# Designing a nanobody against a nuclear transport factor 2 family protein

The target is a nuclear transport factor 2 family protein from Pseudomonadota.

Target sequence: MTNFLSRWHKSIEDKIVDSTMMVDEVEFCSPLVYKPIIGVEMVTKYLIAANDVLNNPNFRYISEFTDQNKACLVFETKLDDIEVTGIDLIEWNDEEKMVKLSVFIRPFSALTKVGEHMSMKLNAMS

Starting nanobody, numbered sequentially along the chain: DVQLQASGGGSVQAGGSLRLSCVASQNTFELKYMGWYRQVPGSQRERVALISKSGTLAAGSVEGRFTISRDNAKNSIYLQMNNLKPEDSAVYYCRAVNKDDYWGQGTQVTVSS

Here is the predicted structure of the unmutated complex.
């Protein structure tokens, strides 16, 4: 397990979003909208909201695939009475900082529920 | 309802430091988000920093000079402001969000050149 992935798993276990793990121009690709979010301030805001929604007591990673500075982490969680399955596709640089995170979620009903909760969290943070 | 009492403002020369405090009337651990906002007359309030159980964030406009922290034993959040500039002059408000939106009365920060 690489240094970055060890820190990532620790941050998920601790339920903490640590902005020092990201480059200033980090990119986040939401499963809900086409346009990426760019920049450590905005990405940190979105990841805090996402952590509050998805990283609940039911959250677990069930598979991990790694190649060099990229990882695909398959997760499961539950939101209300709906099972959520998703993928965190992560890329980091040689300085062990995240440069890109893409999140994918199925099924459609789970994605819809996640979107509702994310909207509420982001509004509360504005 | 949550009551917020902000303090620690004042006048300081550019390059100086101030530490703002905000005391909440209930346990801050139960508050989902808390933060510091600032406002110059005629402008909208600007979020300066935010803290939650999941982490903190700070506005790019403060260029890493400000740090938010929380002491749950004292039901308080703080804003450490270093290397202050005249453009940091504003009324600073603390905010707490749970089900509803709660604001403190504000504390004035004035930075002279």

All structures and effects on binding here are computed, reflecting how a predictive model judges the interface, and none is measured.

## CDR2 and CDR1

What does A58Q do in the nanobody's CDR2?

Result: Predicted binding is sharply reduced relative to the starting nanobody, our template. Ala58 only grazes the target's Glu41, yet with polar glutamine there, no reliable pose emerges. So faint a contact does not explain the drop.

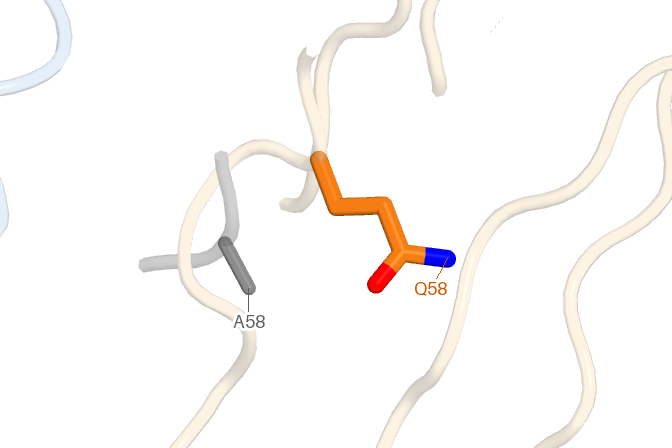
A58Q on the template's pose, with the old side chain gray, the new one orange and no target residue (blue in these close-ups) near enough to draw. The close-ups each come from a single predicted structure, whose polar contacts are dashed; some don't hold up in repeat predictions, and the text doesn't count them.

How does L50V, also in CDR2, compare?

Result: It ranks higher and becomes the template. Valine packs against the target's Met125 as leucine did, while the binder's Ser54 stops leaning on target Ile48. The shorter, branched side chain may fit better, though the contacts show no obvious gain.

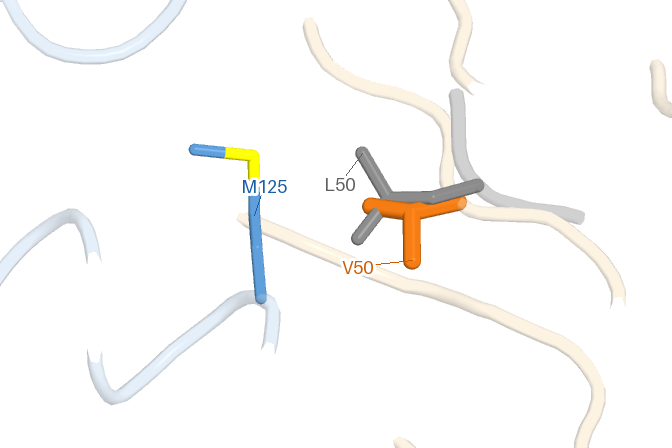
L50V beside the target's Met125.

What about T28I + Y33F in CDR1, together with S54N in CDR2?

Result: The calculation strongly disfavors this design, which has no dependable pose. Thr28 has no consistent target contact, but Tyr33 hydrogen-bonds to the target's Asp52, and Ser54 to its Asn51 and Asp52. Phenylalanine lacks tyrosine's hydroxyl and asparagine outgrows serine, so either could disturb that polar patch.

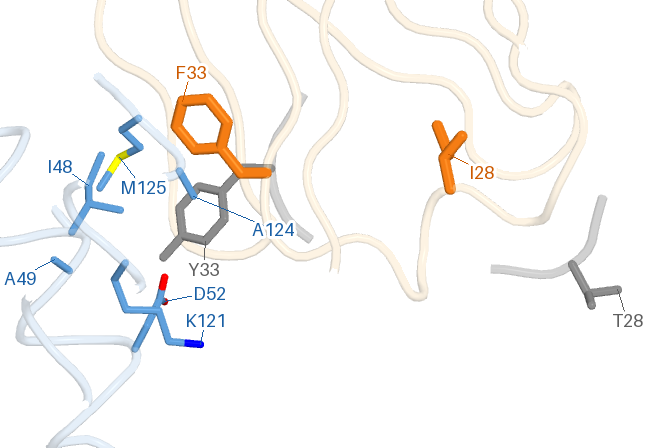
Y33F and T28I on the template's pose, with target residues including Asp52, Lys121, Ala124 and Met125.

How does A59P fare in CDR2?

Result: It ranks far lower. Ala59 merely brushes the target's Glu41, and the proline design cannot be placed with confidence. Proline restricts the backbone, which might upset the hydrogen bond from the neighboring Gly60 to that glutamate.

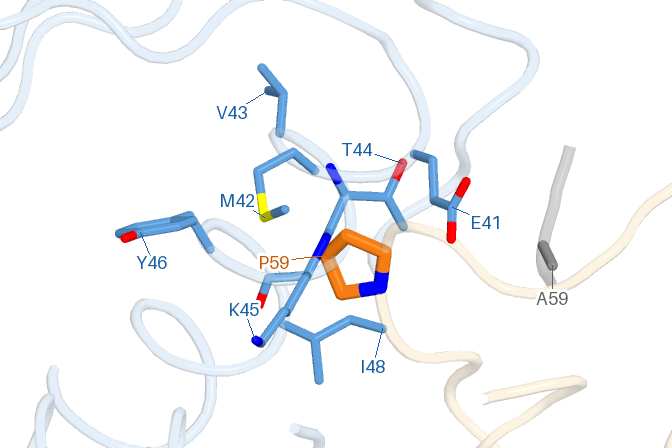
A59P on the template's pose, with target residues including Glu41, Thr44 and Lys45.

What happens with Y33F + S54A + T56Q, spanning CDR1 and CDR2?

Result: The design underperforms badly in silico, and its pose is uncertain. It removes the hydroxyls of Tyr33 and Ser54, both partners of the target's Asp52, and lengthens Thr56, which skims target Thr44 and Ile48. Lost hydrogen bonding is a plausible cause, but no swap is isolated.

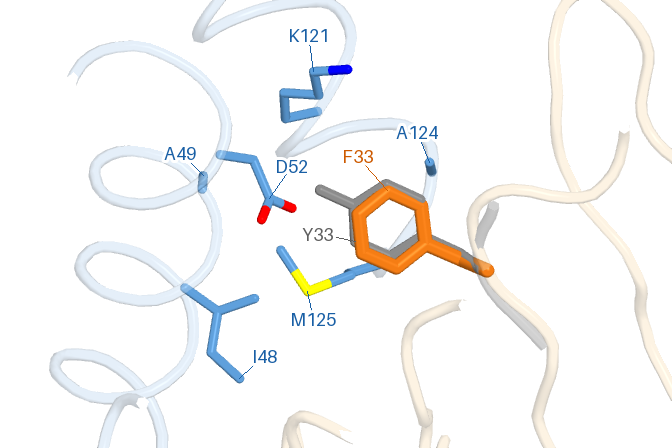
Y33F on the template's pose, with target residues including Asp52, Lys121 and Met125.

## CDR3 and CDR2

What does R95N do in CDR3?

Result: Predicted binding falls steeply. Arg95 hydrogen-bonds to the backbone of Ala124 and Ser126 at the end of the target chain. The shorter asparagine makes no lasting contact, and the nanobody adopts a different pose, suggesting that arginine's reach helps position it.

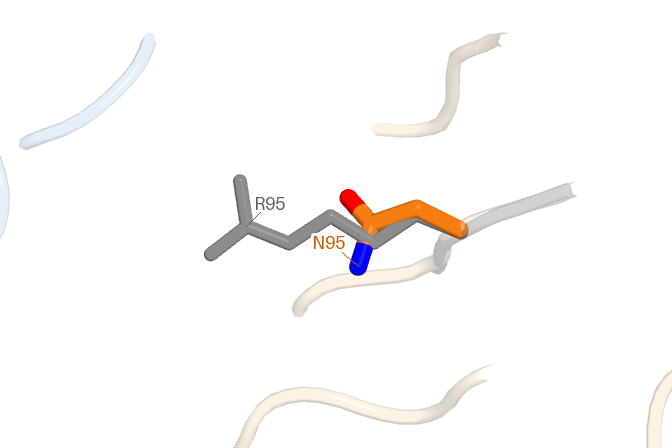
R95N with the old binder laid onto the new pose and no target residue near enough to draw.

How does A58L compare, back in CDR2?

Result: The calculation favors it, and it joins Val50 in the template. Leucine grazes the target's Glu41 just as alanine did, so the contacts leave the gain unexplained. Given the glutamine result, nonpolar character may matter more here than size.

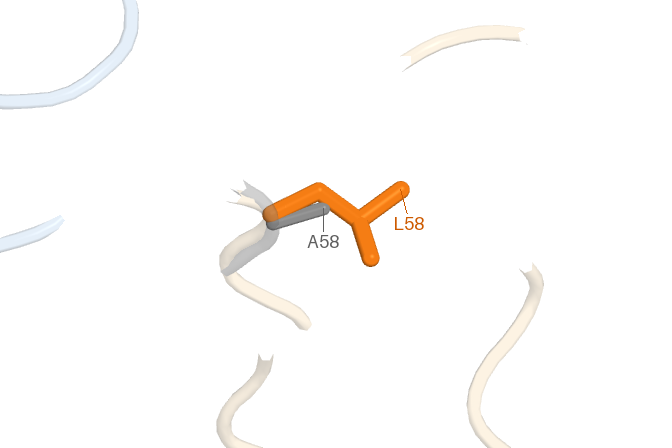
A58L, with no target residue near enough to draw.

What comes of pairing G55Y in CDR2 with R95N + V97R in CDR3?

Result: This design ranks far below the template and finds no convincing pose. Gly55, lightly touching the target's Val17 and Ile48, gains a bulky ring, while Val97, packed against target Ala124, gains length and charge. R95N was already costly alone, so the other swaps cannot be judged.

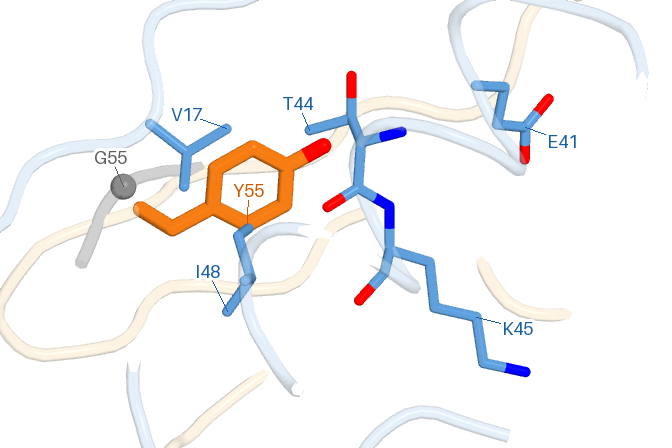
G55Y on the template's pose, with target residues including Val17, Thr44 and Ile48.

How does S54E perform in CDR2?

Result: Predicted binding is reduced. Glutamate keeps the backbone hydrogen bond with the target's Val17, but only packs against its Asn51 and Asp52, where serine formed hydrogen bonds. It also brings a negative charge close to Asp52. A new salt bridge from the binder's Lys32 to that aspartate apparently does not compensate.

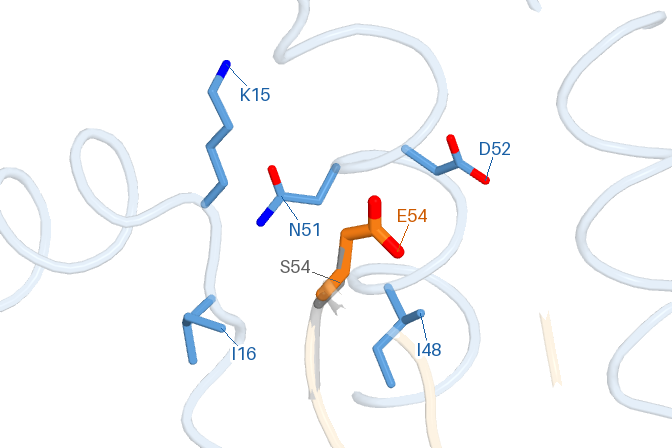
S54E with target residues including Ile48, Asn51 and Asp52.

And L57Y, further along the loop?

Result: It is heavily disfavored by the calculation. Leu57 rests against Glu41, Thr44 and Lys45 on a target helix, whereas the tyrosine design yields no trustworthy pose. A long, flat ring may fit this surface less well than leucine's compact fork.

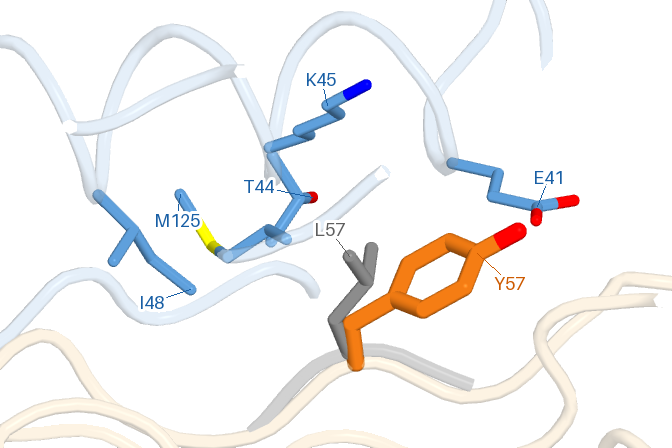
L57Y on the template's pose, with target residues including Glu41, Thr44 and Lys45.

## Position 95 in CDR3

What is the effect of R95T?

Result: The design ranks much lower, with no reliable placement. In this template, Arg95 hydrogen-bonds to the target backbone at Asn123, Ala124 and Ser126. Threonine can donate a hydrogen bond too, but is probably too short to reach.

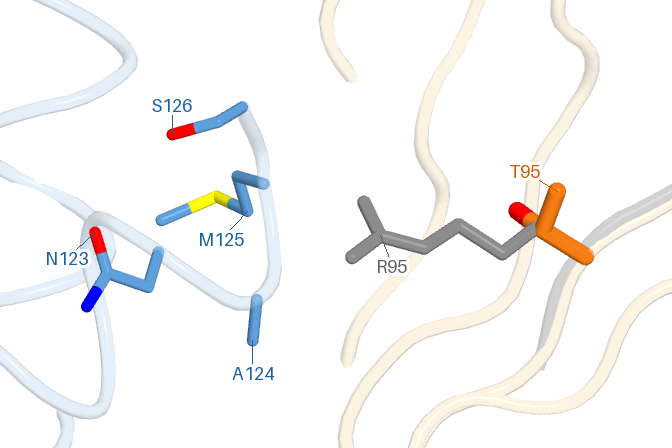
R95T on the template's pose, with target residues Asn123 to Ser126.

What about R95F?

Result: Predicted binding is greatly reduced, and the pose is unresolved. Phenylalanine offers bulk, but its ring cannot donate the hydrogen bonds that arginine makes to the target backbone.

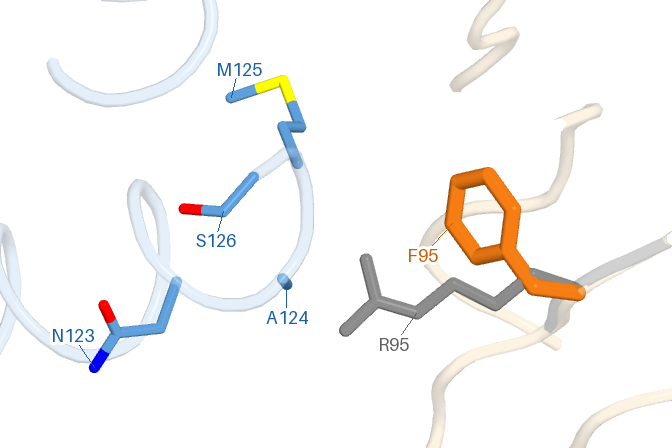
R95F on the template's pose, with target residues Asn123 to Ser126.

## CDR2 from position 50 to 58

How does S54G + G55L + L57P fare?

Result: It underperforms by a wide margin in silico, without a confident pose. The design gives up the hydroxyl of Ser54 and the leucine packed against the target helix, while moving a flexible glycine and adding a rigid proline. The loop may change shape, though the individual effects cannot be separated.

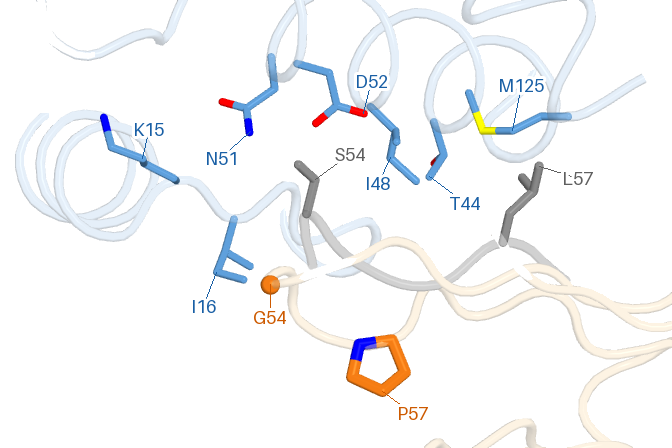
S54G and L57P on the template's pose, with target residues including Thr44, Ile48, Asn51 and Asp52.

How does V50I + T56I + L58I compare?

Result: Predicted binding is improved, and all three swaps enter the template. Ile50 still packs on the target's Met125, Ile56 skims its Thr44 and Ile48, and Ile58 grazes its Glu41. These unchanged contacts offer no explanation. Branched, nonpolar side chains might steady the loop, but the credit belongs to the set.

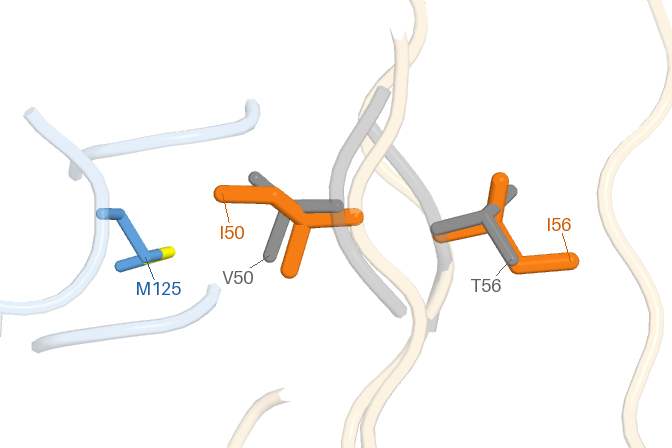
T56I and V50I, with the target's Met125.

What does L57M do?

Result: It ranks far lower. Methionine keeps the contact with the target's Glu41 but loses leucine's packing on Thr44 and Lys45. Together with the tyrosine result, this suggests that the helix selects for shape as well as hydrophobicity.

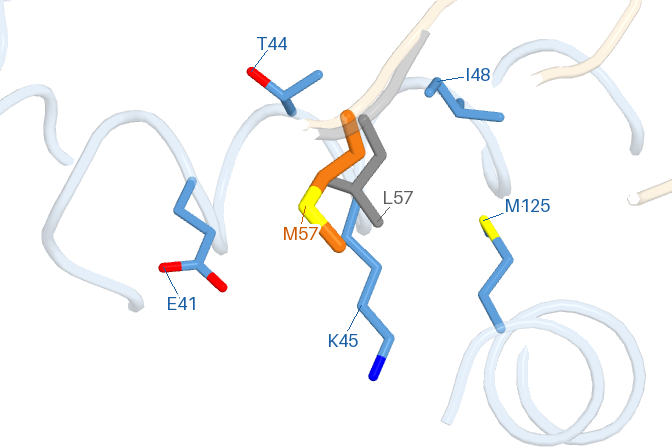
L57M with target residues including Glu41, Thr44 and Lys45.

And S54V?

Result: The calculation disfavors it. Valine retains the backbone hydrogen bond with the target's Val17 and packs against Val17, Ile48 and Asn51, but serine's hydrogen bonds to Asn51 and Asp52 disappear. As with glutamate, packing seems a poor substitute for the small hydroxyl.

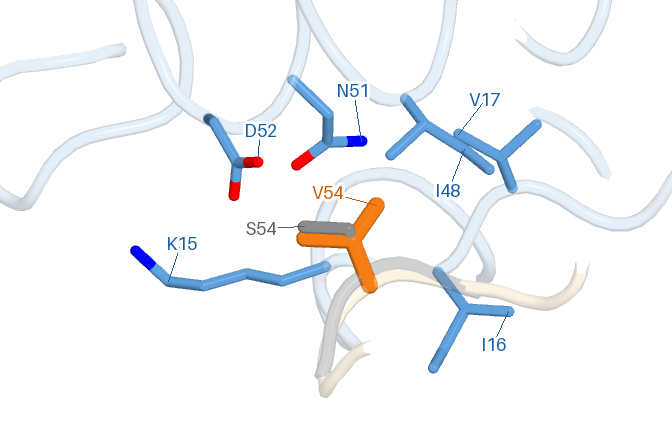
S54V with target residues including Val17, Ile48, Asn51 and Asp52.

## CDR1 and CDR3 at the target's C-terminal end

What happens with Y33D in CDR1?

Result: Predicted binding drops sharply. Tyr33 hydrogen-bonds to the target's Asp52 and packs against its Lys121, Ala124 and Met125. Aspartate forms a salt bridge with Lys121, and the binder's Ser54 regains contact with target Ile48. However, the lost ring packing and hydrogen bond, plus a like charge near Asp52, probably outweigh both.

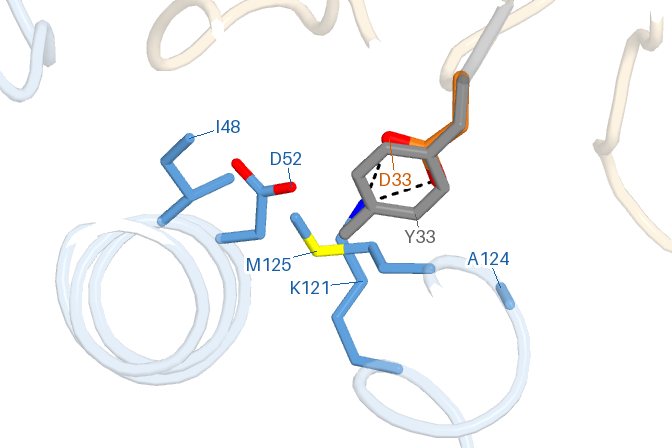
Y33D with target residues including Asp52, Lys121, Ala124 and Met125.

How does R95W perform in CDR3?

Result: It falls far behind the template in silico and has no dependable pose. Arg95 here hydrogen-bonds to the backbone of the target's Ala124. Tryptophan has a donor, but its rigid, uncharged rings seem unable to stand in for arginine's flexible arm and charged tip.

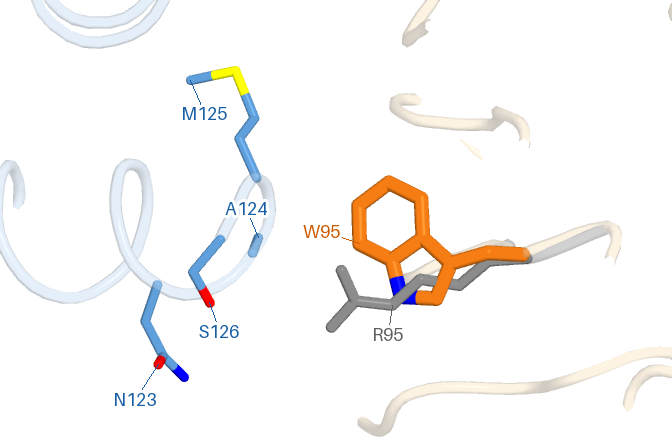
R95W on the template's pose, with target residues Asn123 to Ser126.

## What this target wants

The best design carries L50I + T56I + A58I relative to the start. It ranks far above the starting nanobody, and its interface is predicted with confidence.

Final sequence: DVQLQASGGGSVQAGGSLRLSCVASQNTFELKYMGWYRQVPGSQRERVAIISKSGILIAGSVEGRFTISRDNAKNSIYLQMNNLKPEDSAVYYCRAVNKDDYWGQGTQVTVSS

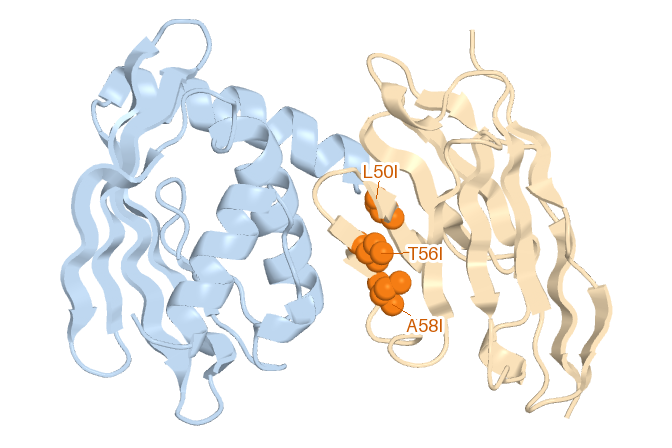
The final complex, with the target pale blue, the binder pale orange and the side chains that differ from the start as orange spheres.

The predictions favor keeping the binder's main contacts. Position 33 suits tyrosine, with a ring for the target's Lys121, Ala124 and Met125 and a hydroxyl for Asp52. Position 54 prefers small, polar serine for target Asn51 and Asp52. Position 57 prefers leucine against the target helix, and position 95 arginine for the backbone at the chain's end.

The binder's framework contributes too, though it is never varied: Tyr37 meets the target's Ser126, Arg47 forms a salt bridge with Glu41, and Gly60 hydrogen-bonds to that same glutamate. In CDR3, Val97 packs on target Ala124.

The predicted gains come from branched, nonpolar side chains in CDR2: at position 50 against target Met125, at position 58 on the rim, and possibly at 56, where isoleucine is tested only in combination. The calculations argue against acidic residues facing the target's Asp52, valine at 54, tyrosine or methionine at 57, glutamine at 58, proline at 59, and every tested replacement for Arg95.